Client: A loop methionine stands out at this site on a cyanobacterial two-component response regulator of the CheY subfamily. What does an antibody Fv need in order to recognize that surface?

Target: MSHKQILIVDDDDTVRATVEFSLEVTTNWKILTACSGKEGLSLAQSKSPDLIILDVMMPVLDGIEVLQQLRTNISTQKIPVIFLTAKTLTQEQQKLKNLGVQGIISKPFDAINLEKQICLLLDW

Starting Fv: VH: QVQLVQSGAEVKKPGASVKVSCKAFGYNFELFSIHWVRQAPGQGLEWVGWIKILFSKANYAQKFQGRVTMTRDTSISTAYMELSRLRSDDTAVYYCARYSEDAIGFAIWGQGTMVTVSS VL: DIQMTQSPSSVSASVGDRVTIACRASESIGSSLNWYQQRPGKAPQLLIYAASKLASGVPSRFSGSGSGTDFTLTINSLQPEDFATYYCQQDETLPLTFGGGTKLEIK

Predicted complex (target, then binder):
Amino acid sequence: MSHKQILIVDDDDTVRATVEFSLEVTTNWKILTACSGKEGLSLAQSKSPDLIILDVMMPVLDGIEVLQQLRTNISTQKIPVIFLTAKTLTQEQQKLKNLGVQGIISKPFDAINLEKQICLLLDW
Amino acid sequence: QVQLVQSGAEVKKPGASVKVSCKAFGYNFELFSIHWVRQAPGQGLEWVGWIKILFSKANYAQKFQGRVTMTRDTSISTAYMELSRLRSDDTAVYYCARYSEDAIGFAIWGQGTMVTVSS
Amino acid sequence: DIQMTQSPSSVSASVGDRVTIACRASESIGSSLNWYQQRPGKAPQLLIYAASKLASGVPSRFSGSGSGTDFTLTINSLQPEDFATYYCQQDETLPLTFGGGTKLEIK
Repeated sequence: MSHKQILIVDDDDTVRATVEFSLEVTTNWKILTACSGKEGLSLAQSKSPDLIILDVMMPVLDGIEVLQQLRTNISTQKIPVIFLTAKTLTQEQQKLKNLGVQGIISKPFDAINLEKQICLLLDW
Repeated sequence: QVQLVQSGAEVKKPGASVKVSCKAFGYNFELFSIHWVRQAPGQGLEWVGWIKILFSKANYAQKFQGRVTMTRDTSISTAYMELSRLRSDDTAVYYCARYSEDAIGFAIWGQGTMVTVSS
Repeated sequence: DIQMTQSPSSVSASVGDRVTIACRASESIGSSLNWYQQRPGKAPQLLIYAASKLASGVPSRFSGSGSGTDFTLTINSLQPEDFATYYCQQDETLPLTFGGGTKLEIK
């Protein structure tokens, strides 16, 4: 089984804990957490994760802006991103998909099946 | 070239409203928040608030809650800030600004819009 | 809100001088500190972000340092175009807040 390193970027402590717990009980993946967009960018550069799960709505530096920073930097520009976002209009979801992410997972998410959703989106 | 171009100077009476526009060029307007920062004559910089363009969701500094509204029209790549119930201490240059793609800070600024509130 | 305090409020200097400007945050902001230059009648321009990183196109005579609550902007070998007002700004939390500014004047 492939060892994966996953970075979760979300300013909500409960969301980060839920993602971490869900993936720890269903996978052997290493889970890195960031509580802000800035911390997320720093860890993406230093740890080179295999996937970034990225909250869209964050204060100061939001997930869309984080994505732009990731794609501008040669060291992070190829890392797959899945957005984690609250309920949004169909039009807004399509705009998010058009940004070159591997998928969108809505909050609240199905913690029991989170690993399966990730693998389906990334073809893992 | 990435650029923010603002509407022209405004002169208003106390109690009126003003709506300043900020037109974006050279980038996908929906990908970046627009922040508004003001500067009274001879004074420092003051953050007014921001709008997340994709979702039309805004957050305002407490001082401006209830008097400011930030909106946008994505069809013309333009953000707006409207300030109501103007008073003389709202006299300032109002700037729009955004973060750059590779620096965490306001690298892109509009030229500023002078709003003068006088009787 | 995080209060940002700059010192000095003004400084007189000559071309070629080394100038330092201090900025203090009322609580820790890690490295979430930006510096701006503003010339009279112009919009601010980003100089330094993340406490110490130079913005694109900024001359290497500008440098920033610090973390937590205490930060410094340094200008080595002052040039005529550097006479302006300088602002620090935190972007750790909303609302975003600026220092009161430091006016750098020619001696």

Consultant: Every structure and outcome here is a computed prediction, plausible but never measured. Numbering is sequential along each chain. HC and LC mark the binder's heavy and light chains, and unprefixed residues are the target's. Your methionine, Met57, shares its loop with Val60, Leu61 and Asp62, while nearby helices supply Lys38, Ile64, Lys95 and Leu96.

Client: In round one, does the binder attach better after HC L54D?

Consultant: No, it is predicted to attach far less well. HC Leu54 rests against Ile64, Lys95 and Leu96, whereas the variant has no reliable docked position. Burying a carboxylate among those largely nonpolar side chains is probably costly.

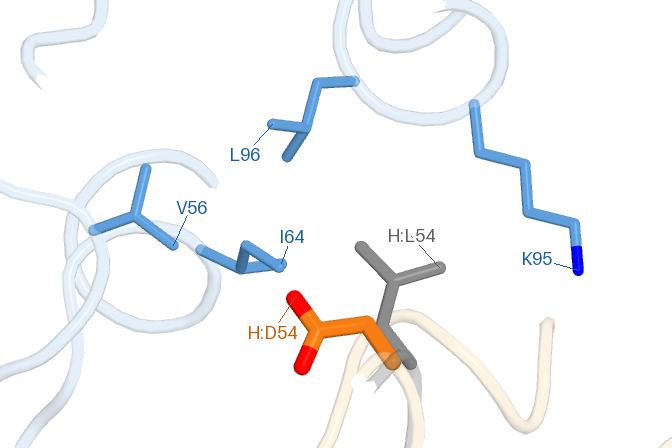
HC L54D is overlaid on the earlier pose near Ile64, Lys95 and Leu96, with the old side chain gray, the new one orange and target residues blue. These views use one predicted model apiece and draw its polar contacts as dashes; the text counts only contacts that most of the models share.

Client: Do HC E30D and HC K52W compromise recognition?

Consultant: No, predicted recognition improves, making this the current lead. The shorter HC Asp30 gives up packing against Lys95 but keeps the salt bridge. HC Trp52 still lies against Met57 and Asp62, replacing the lysine's salt bridge to Asp62 with a hydrogen bond. HC Tyr99 also gains a hydrogen bond to the Val60 backbone. Neither edit can take sole credit.

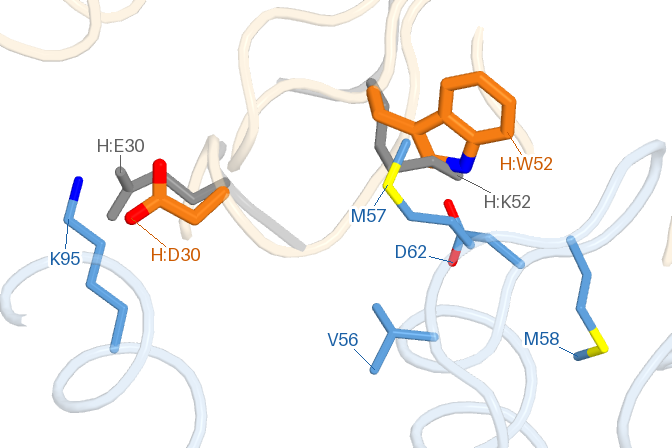
HC K52W and HC E30D are shown with Met57, Asp62 and Lys95.

Client: Is binding enhanced by HC W52S with LC E92L?

Consultant: No, modelled binding is greatly diminished. HC Ser52 keeps Met57 but loses Asp62, perhaps being too short to reach. HC Trp50 loses Pro59 and Val60, and the new HC Tyr99 hydrogen bond disappears. LC position 92 only grazes the target either way, so the serine is the likelier cause, though it is not isolated.

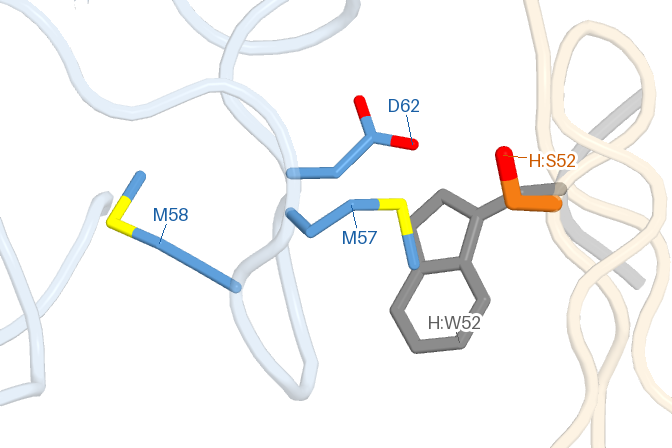
HC W52S is shown beside Met57, Met58 and Asp62.

Client: Does the binder attach better with HC L54Q and HC E101N?

Consultant: No, far poorer attachment is predicted, with no convincing placement. In the current lead, HC Leu54 fills its hydrophobic patch and HC Glu101 makes backbone hydrogen bonds to Gln69 and Thr72. Another polar replacement for that leucine echoes round one, although either edit could contribute.

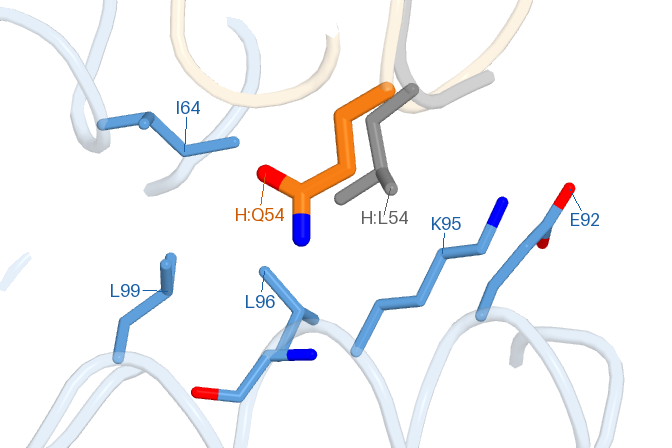
HC L54Q is overlaid on the earlier pose near Ile64, Lys95 and Leu96.

Client: Do HC L31I and HC S33D compromise recognition?

Consultant: Yes, severely in the prediction, which yields no dependable complex. HC Leu31 ordinarily touches Ile64 and Leu99, while HC Ser33 hydrogen-bonds to Asp62 and, through backbone, to Glu65. An aspartate between those two acids would plausibly be repelled, and isoleucine's different branching may add strain.

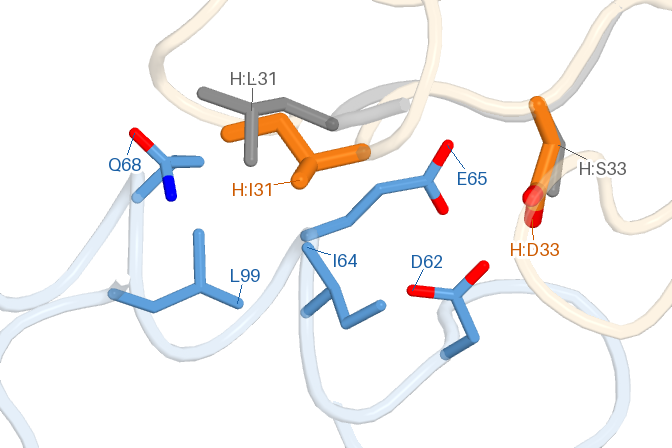
HC L31I and HC S33D are overlaid on the earlier pose near Asp62, Ile64, Glu65 and Leu99.

Client: Is binding enhanced by HC W50Y plus HC S100F?

Consultant: No, computed binding is diminished. HC Trp50 sits against Pro59 and Val60, which the smaller tyrosine only brushes. HC Phe100 loses the serine's backbone hydrogen bond to Gln69. Hydrogen bonds to Val60, Glu65 and Thr72 also vanish elsewhere, suggesting that the pair loosens the wider fit.

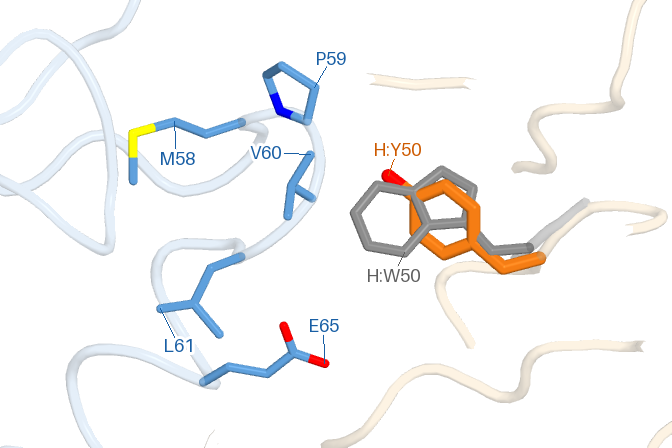
HC W50Y is shown with Met58, Pro59 and Val60.

Client: After HC D30F and HC I104L, does the binder attach better?

Consultant: No, it is expected to attach far less well, and its position becomes uncertain. Phenylalanine cannot reproduce the salt bridge from HC Asp30 to Lys95, and leucine may fit Lys38 and Leu61 less snugly than HC Ile104 does. This round cannot separate those explanations.

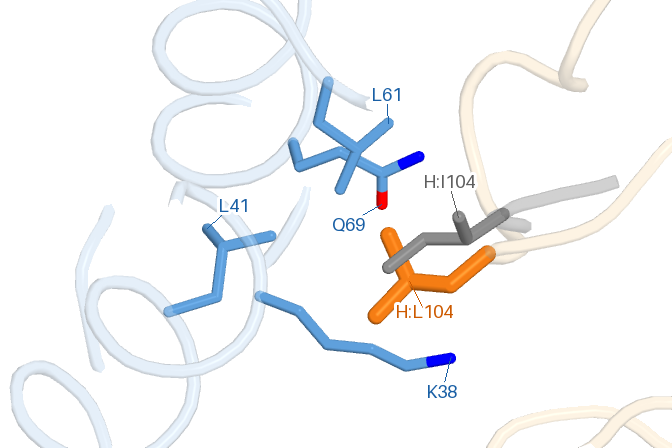
HC I104L is shown with Lys38, Leu41 and Leu61.

Client: Do HC S33Y and HC F55N compromise recognition?

Consultant: Yes, predicted recognition suffers badly, with no trustworthy docking. Tyrosine may crowd the place where HC Ser33 meets Asp62 and Glu65. Asparagine meanwhile removes the HC Phe55 ring that covers Val56, Met57, Glu92 and Leu96, a mostly oily surface.

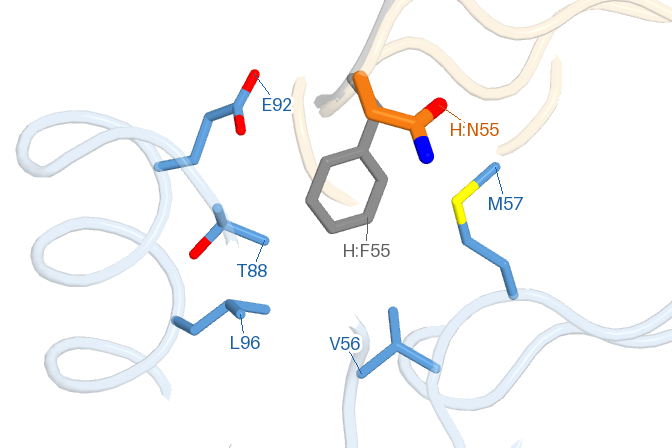
HC F55N is overlaid on the earlier pose near Val56, Met57, Glu92 and Leu96.

Client: Is binding enhanced by HC W52N alone?

Consultant: Yes, modelled binding is enhanced, and this becomes the current lead, retaining HC Asp30. Like tryptophan, HC Asn52 touches Met57 and hydrogen-bonds to Asp62. HC Tyr99 gains contact with Glu65, although HC Asp30 loses its salt bridge, HC Leu31 leaves Ile64 and HC Trp50 leaves Val60. I infer that a compact, neutral donor suits this spot, provided it reaches Asp62, which serine does not.

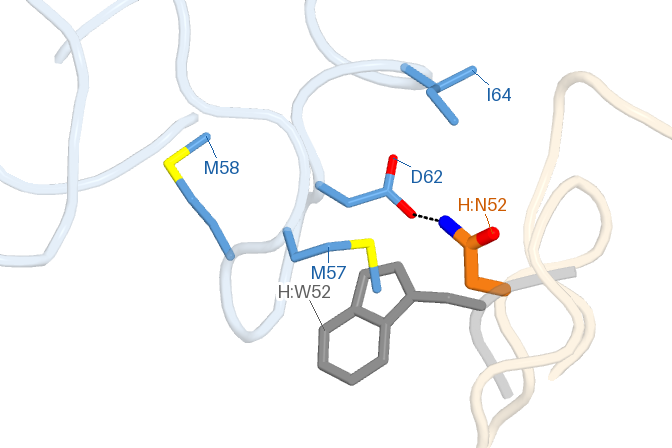
HC W52N is shown with Met57, Asp62 and Ile64.

Client: Does the binder attach better after LC L94Y?

Consultant: No, it is predicted to attach far less well. Tyrosine keeps the leucine's packing against Pro59 and Val60 and even adds a hydrogen bond to the Val60 backbone. The contacts do not explain the loss, but they show that an added bond need not mean a better design.

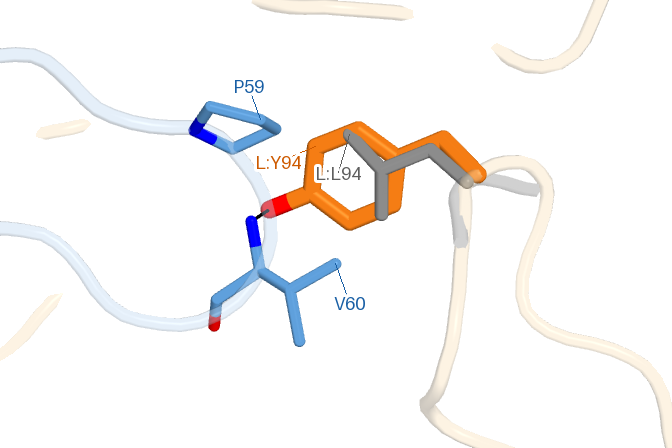
LC L94Y is shown against Pro59 and Val60.

Client: Does LC L94Y compromise recognition when paired with LC A55L?

Consultant: Yes, computed recognition again falls sharply. LC Tyr94 makes the same contacts as in the previous round, and LC position 55 has no stable target contact as alanine or leucine. The tyrosine alone is enough for a loss this large.

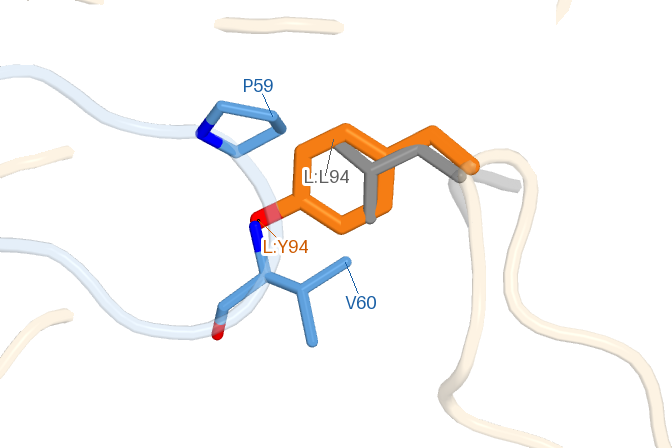
LC L94Y, from the paired variant, is shown with Pro59 and Val60.

Client: Is binding enhanced by HC L31W with HC I104P?

Consultant: No, predicted binding is diminished. HC Trp31 keeps Gln68 and adds Leu99, and HC Tyr99 gains packing against Val60. However, HC Pro104 holds Lys38 without Leu61, and HC Ser100 and HC Glu101 lose their backbone hydrogen bonds to Gln69. Either proline's rigidity or tryptophan's bulk could shift that binder loop.

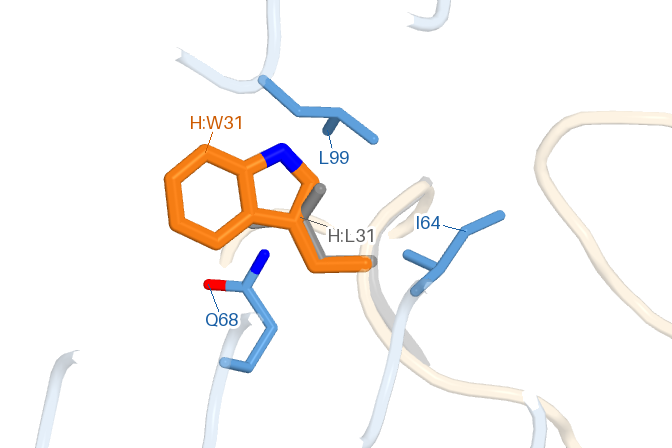
HC L31W is shown with Ile64, Gln68 and Leu99.

Client: Does the binder attach better with LC T93R?

Consultant: No, it is expected to attach about as before, so the edit is not kept. Both side chains merely skim Val60, which suggests that the added charge has little to engage.

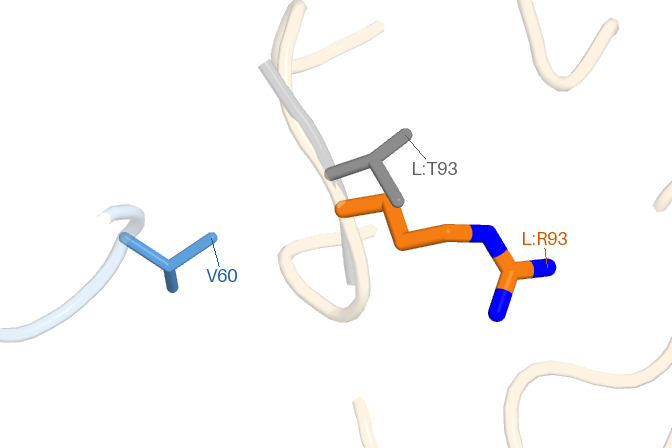
LC T93R is shown near Val60.

Client: Do HC L31Y and LC D91S compromise recognition?

Consultant: No, modelled recognition is essentially unaffected, and the current lead stays. HC Tyr31 trades Gln68 for Ile64, Lys95 and Leu99, hydrogen-bonding to the Lys95 backbone. HC Asp30 regains its salt bridge and HC Leu54 picks up Leu96. Against that, LC Ser91 loses the aspartate's salt bridge and backbone hydrogen bond to Lys38, HC Phe55 leaves Lys87, and the backbone bonds to Gln69 go. The gains and losses may cancel.

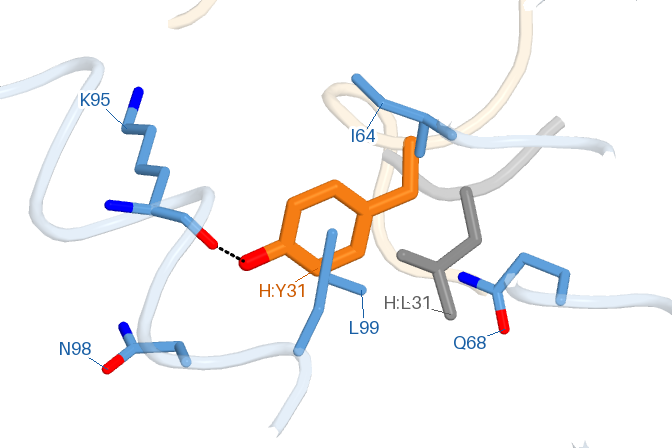
HC L31Y is shown with Ile64, Gln68, Lys95 and Leu99.

Client: Is binding enhanced by HC F29I and HC F55L?

Consultant: Yes, predicted binding is enhanced, and both edits join the current lead. Where HC Phe55 leans on Ile64, Lys87, Glu92 and Leu96, HC Leu55 meets Val56, Met57 and Glu92. HC Asp30 recovers its packing and salt bridge with Lys95, and HC Leu54 gains Glu92. Leucine may fit better beside the methionine, but HC position 29, despite making no lasting target contact before or after, could reshape its own loop.

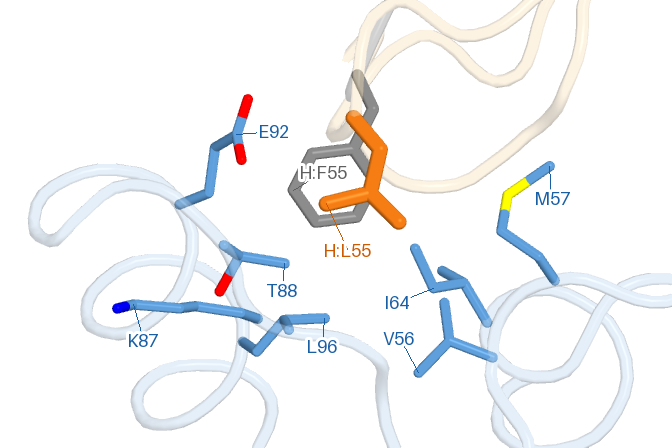
HC F55L is shown with Val56, Met57, Lys87, Glu92 and Leu96.

Client: After HC D30R, does the binder attach better?

Consultant: No, far weaker attachment is predicted, with no credible bound arrangement. HC Asp30 pairs with Lys95, so arginine probably turns attraction into repulsion. The framework's HC Arg72 already puts positive charge near that lysine.

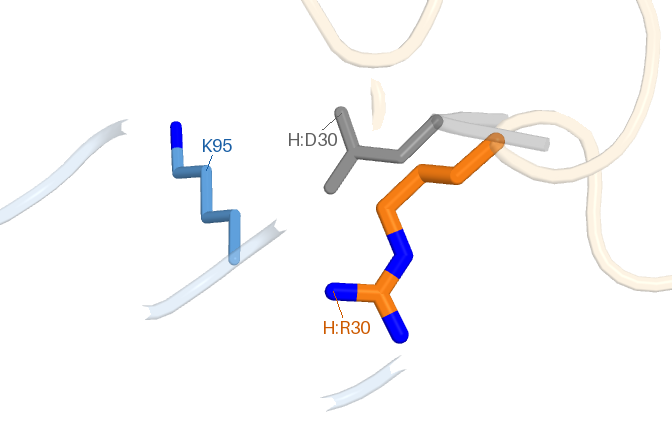
HC D30R is shown beside Lys95.

Client: Do HC S33H and HC K57W compromise recognition?

Consultant: Yes, computed recognition is heavily compromised. HC His33 keeps the serine's hydrogen bonds and adds packing against Asp62 and Glu65, while HC Trp57 touches Met57 as the lysine does. Yet packing is lost between HC Asp30 and Lys95, HC Asn52 and Met57, and HC Leu54 and Glu92. Extra bulk at either position may push these neighbors away.

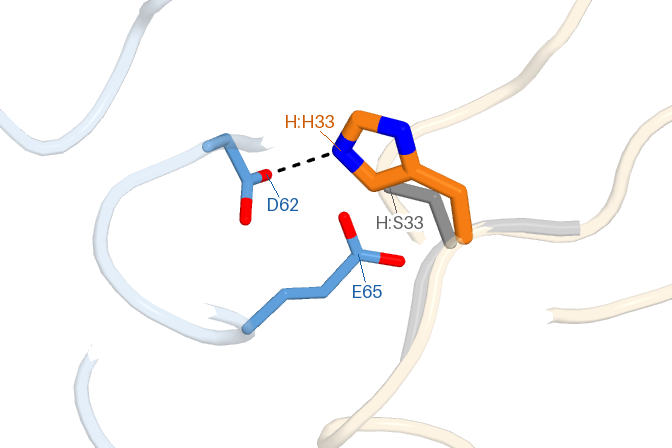
HC S33H is shown with Asp62 and Glu65.

Client: Which design comes out best overall?

Consultant: The one carrying HC F29I, HC E30D, HC K52N and HC F55L, which is predicted to bind far better than the starting Fv.

Final Fv: VH: QVQLVQSGAEVKKPGASVKVSCKAFGYNIDLFSIHWVRQAPGQGLEWVGWINILLSKANYAQKFQGRVTMTRDTSISTAYMELSRLRSDDTAVYYCARYSEDAIGFAIWGQGTMVTVSS VL: DIQMTQSPSSVSASVGDRVTIACRASESIGSSLNWYQQRPGKAPQLLIYAASKLASGVPSRFSGSGSGTDFTLTINSLQPEDFATYYCQQDETLPLTFGGGTKLEIK

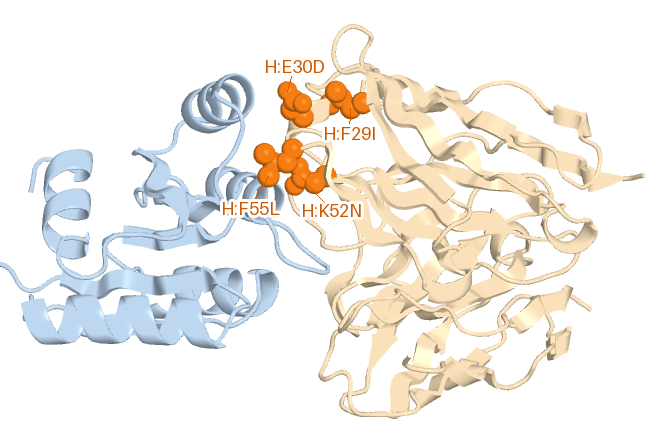
The whole final complex shows the target in pale blue, the binder in pale orange and side chains that differ from the start as orange spheres.

Client: So what does this target want from a binder?

Consultant: The predictions favor leucines at HC positions 54 and 55 over the patch formed by Val56, Met57, Ile64 and Leu96. At Asp62 they favor compact, neutral hydrogen bonders, HC Asn52 and HC Ser33, and opposite Lys95 an acid, HC Asp30. Around these, HC Tyr99, HC Ile104 and LC Leu94 cover Pro59 through Leu61, and HC Trp50 touches Met57. LC Asp91 pairs with Lys38, while HC Ser100 and HC Glu101 hold Gln69 through backbone hydrogen bonds.

Single edits argue against aspartate at HC 54, arginine at HC 30 and tyrosine at LC 94. Paired edits suggest, less firmly, avoiding bulk or negative charge at HC 33, polar side chains at HC 54 or 55, and anything at HC 52 too short to reach Asp62.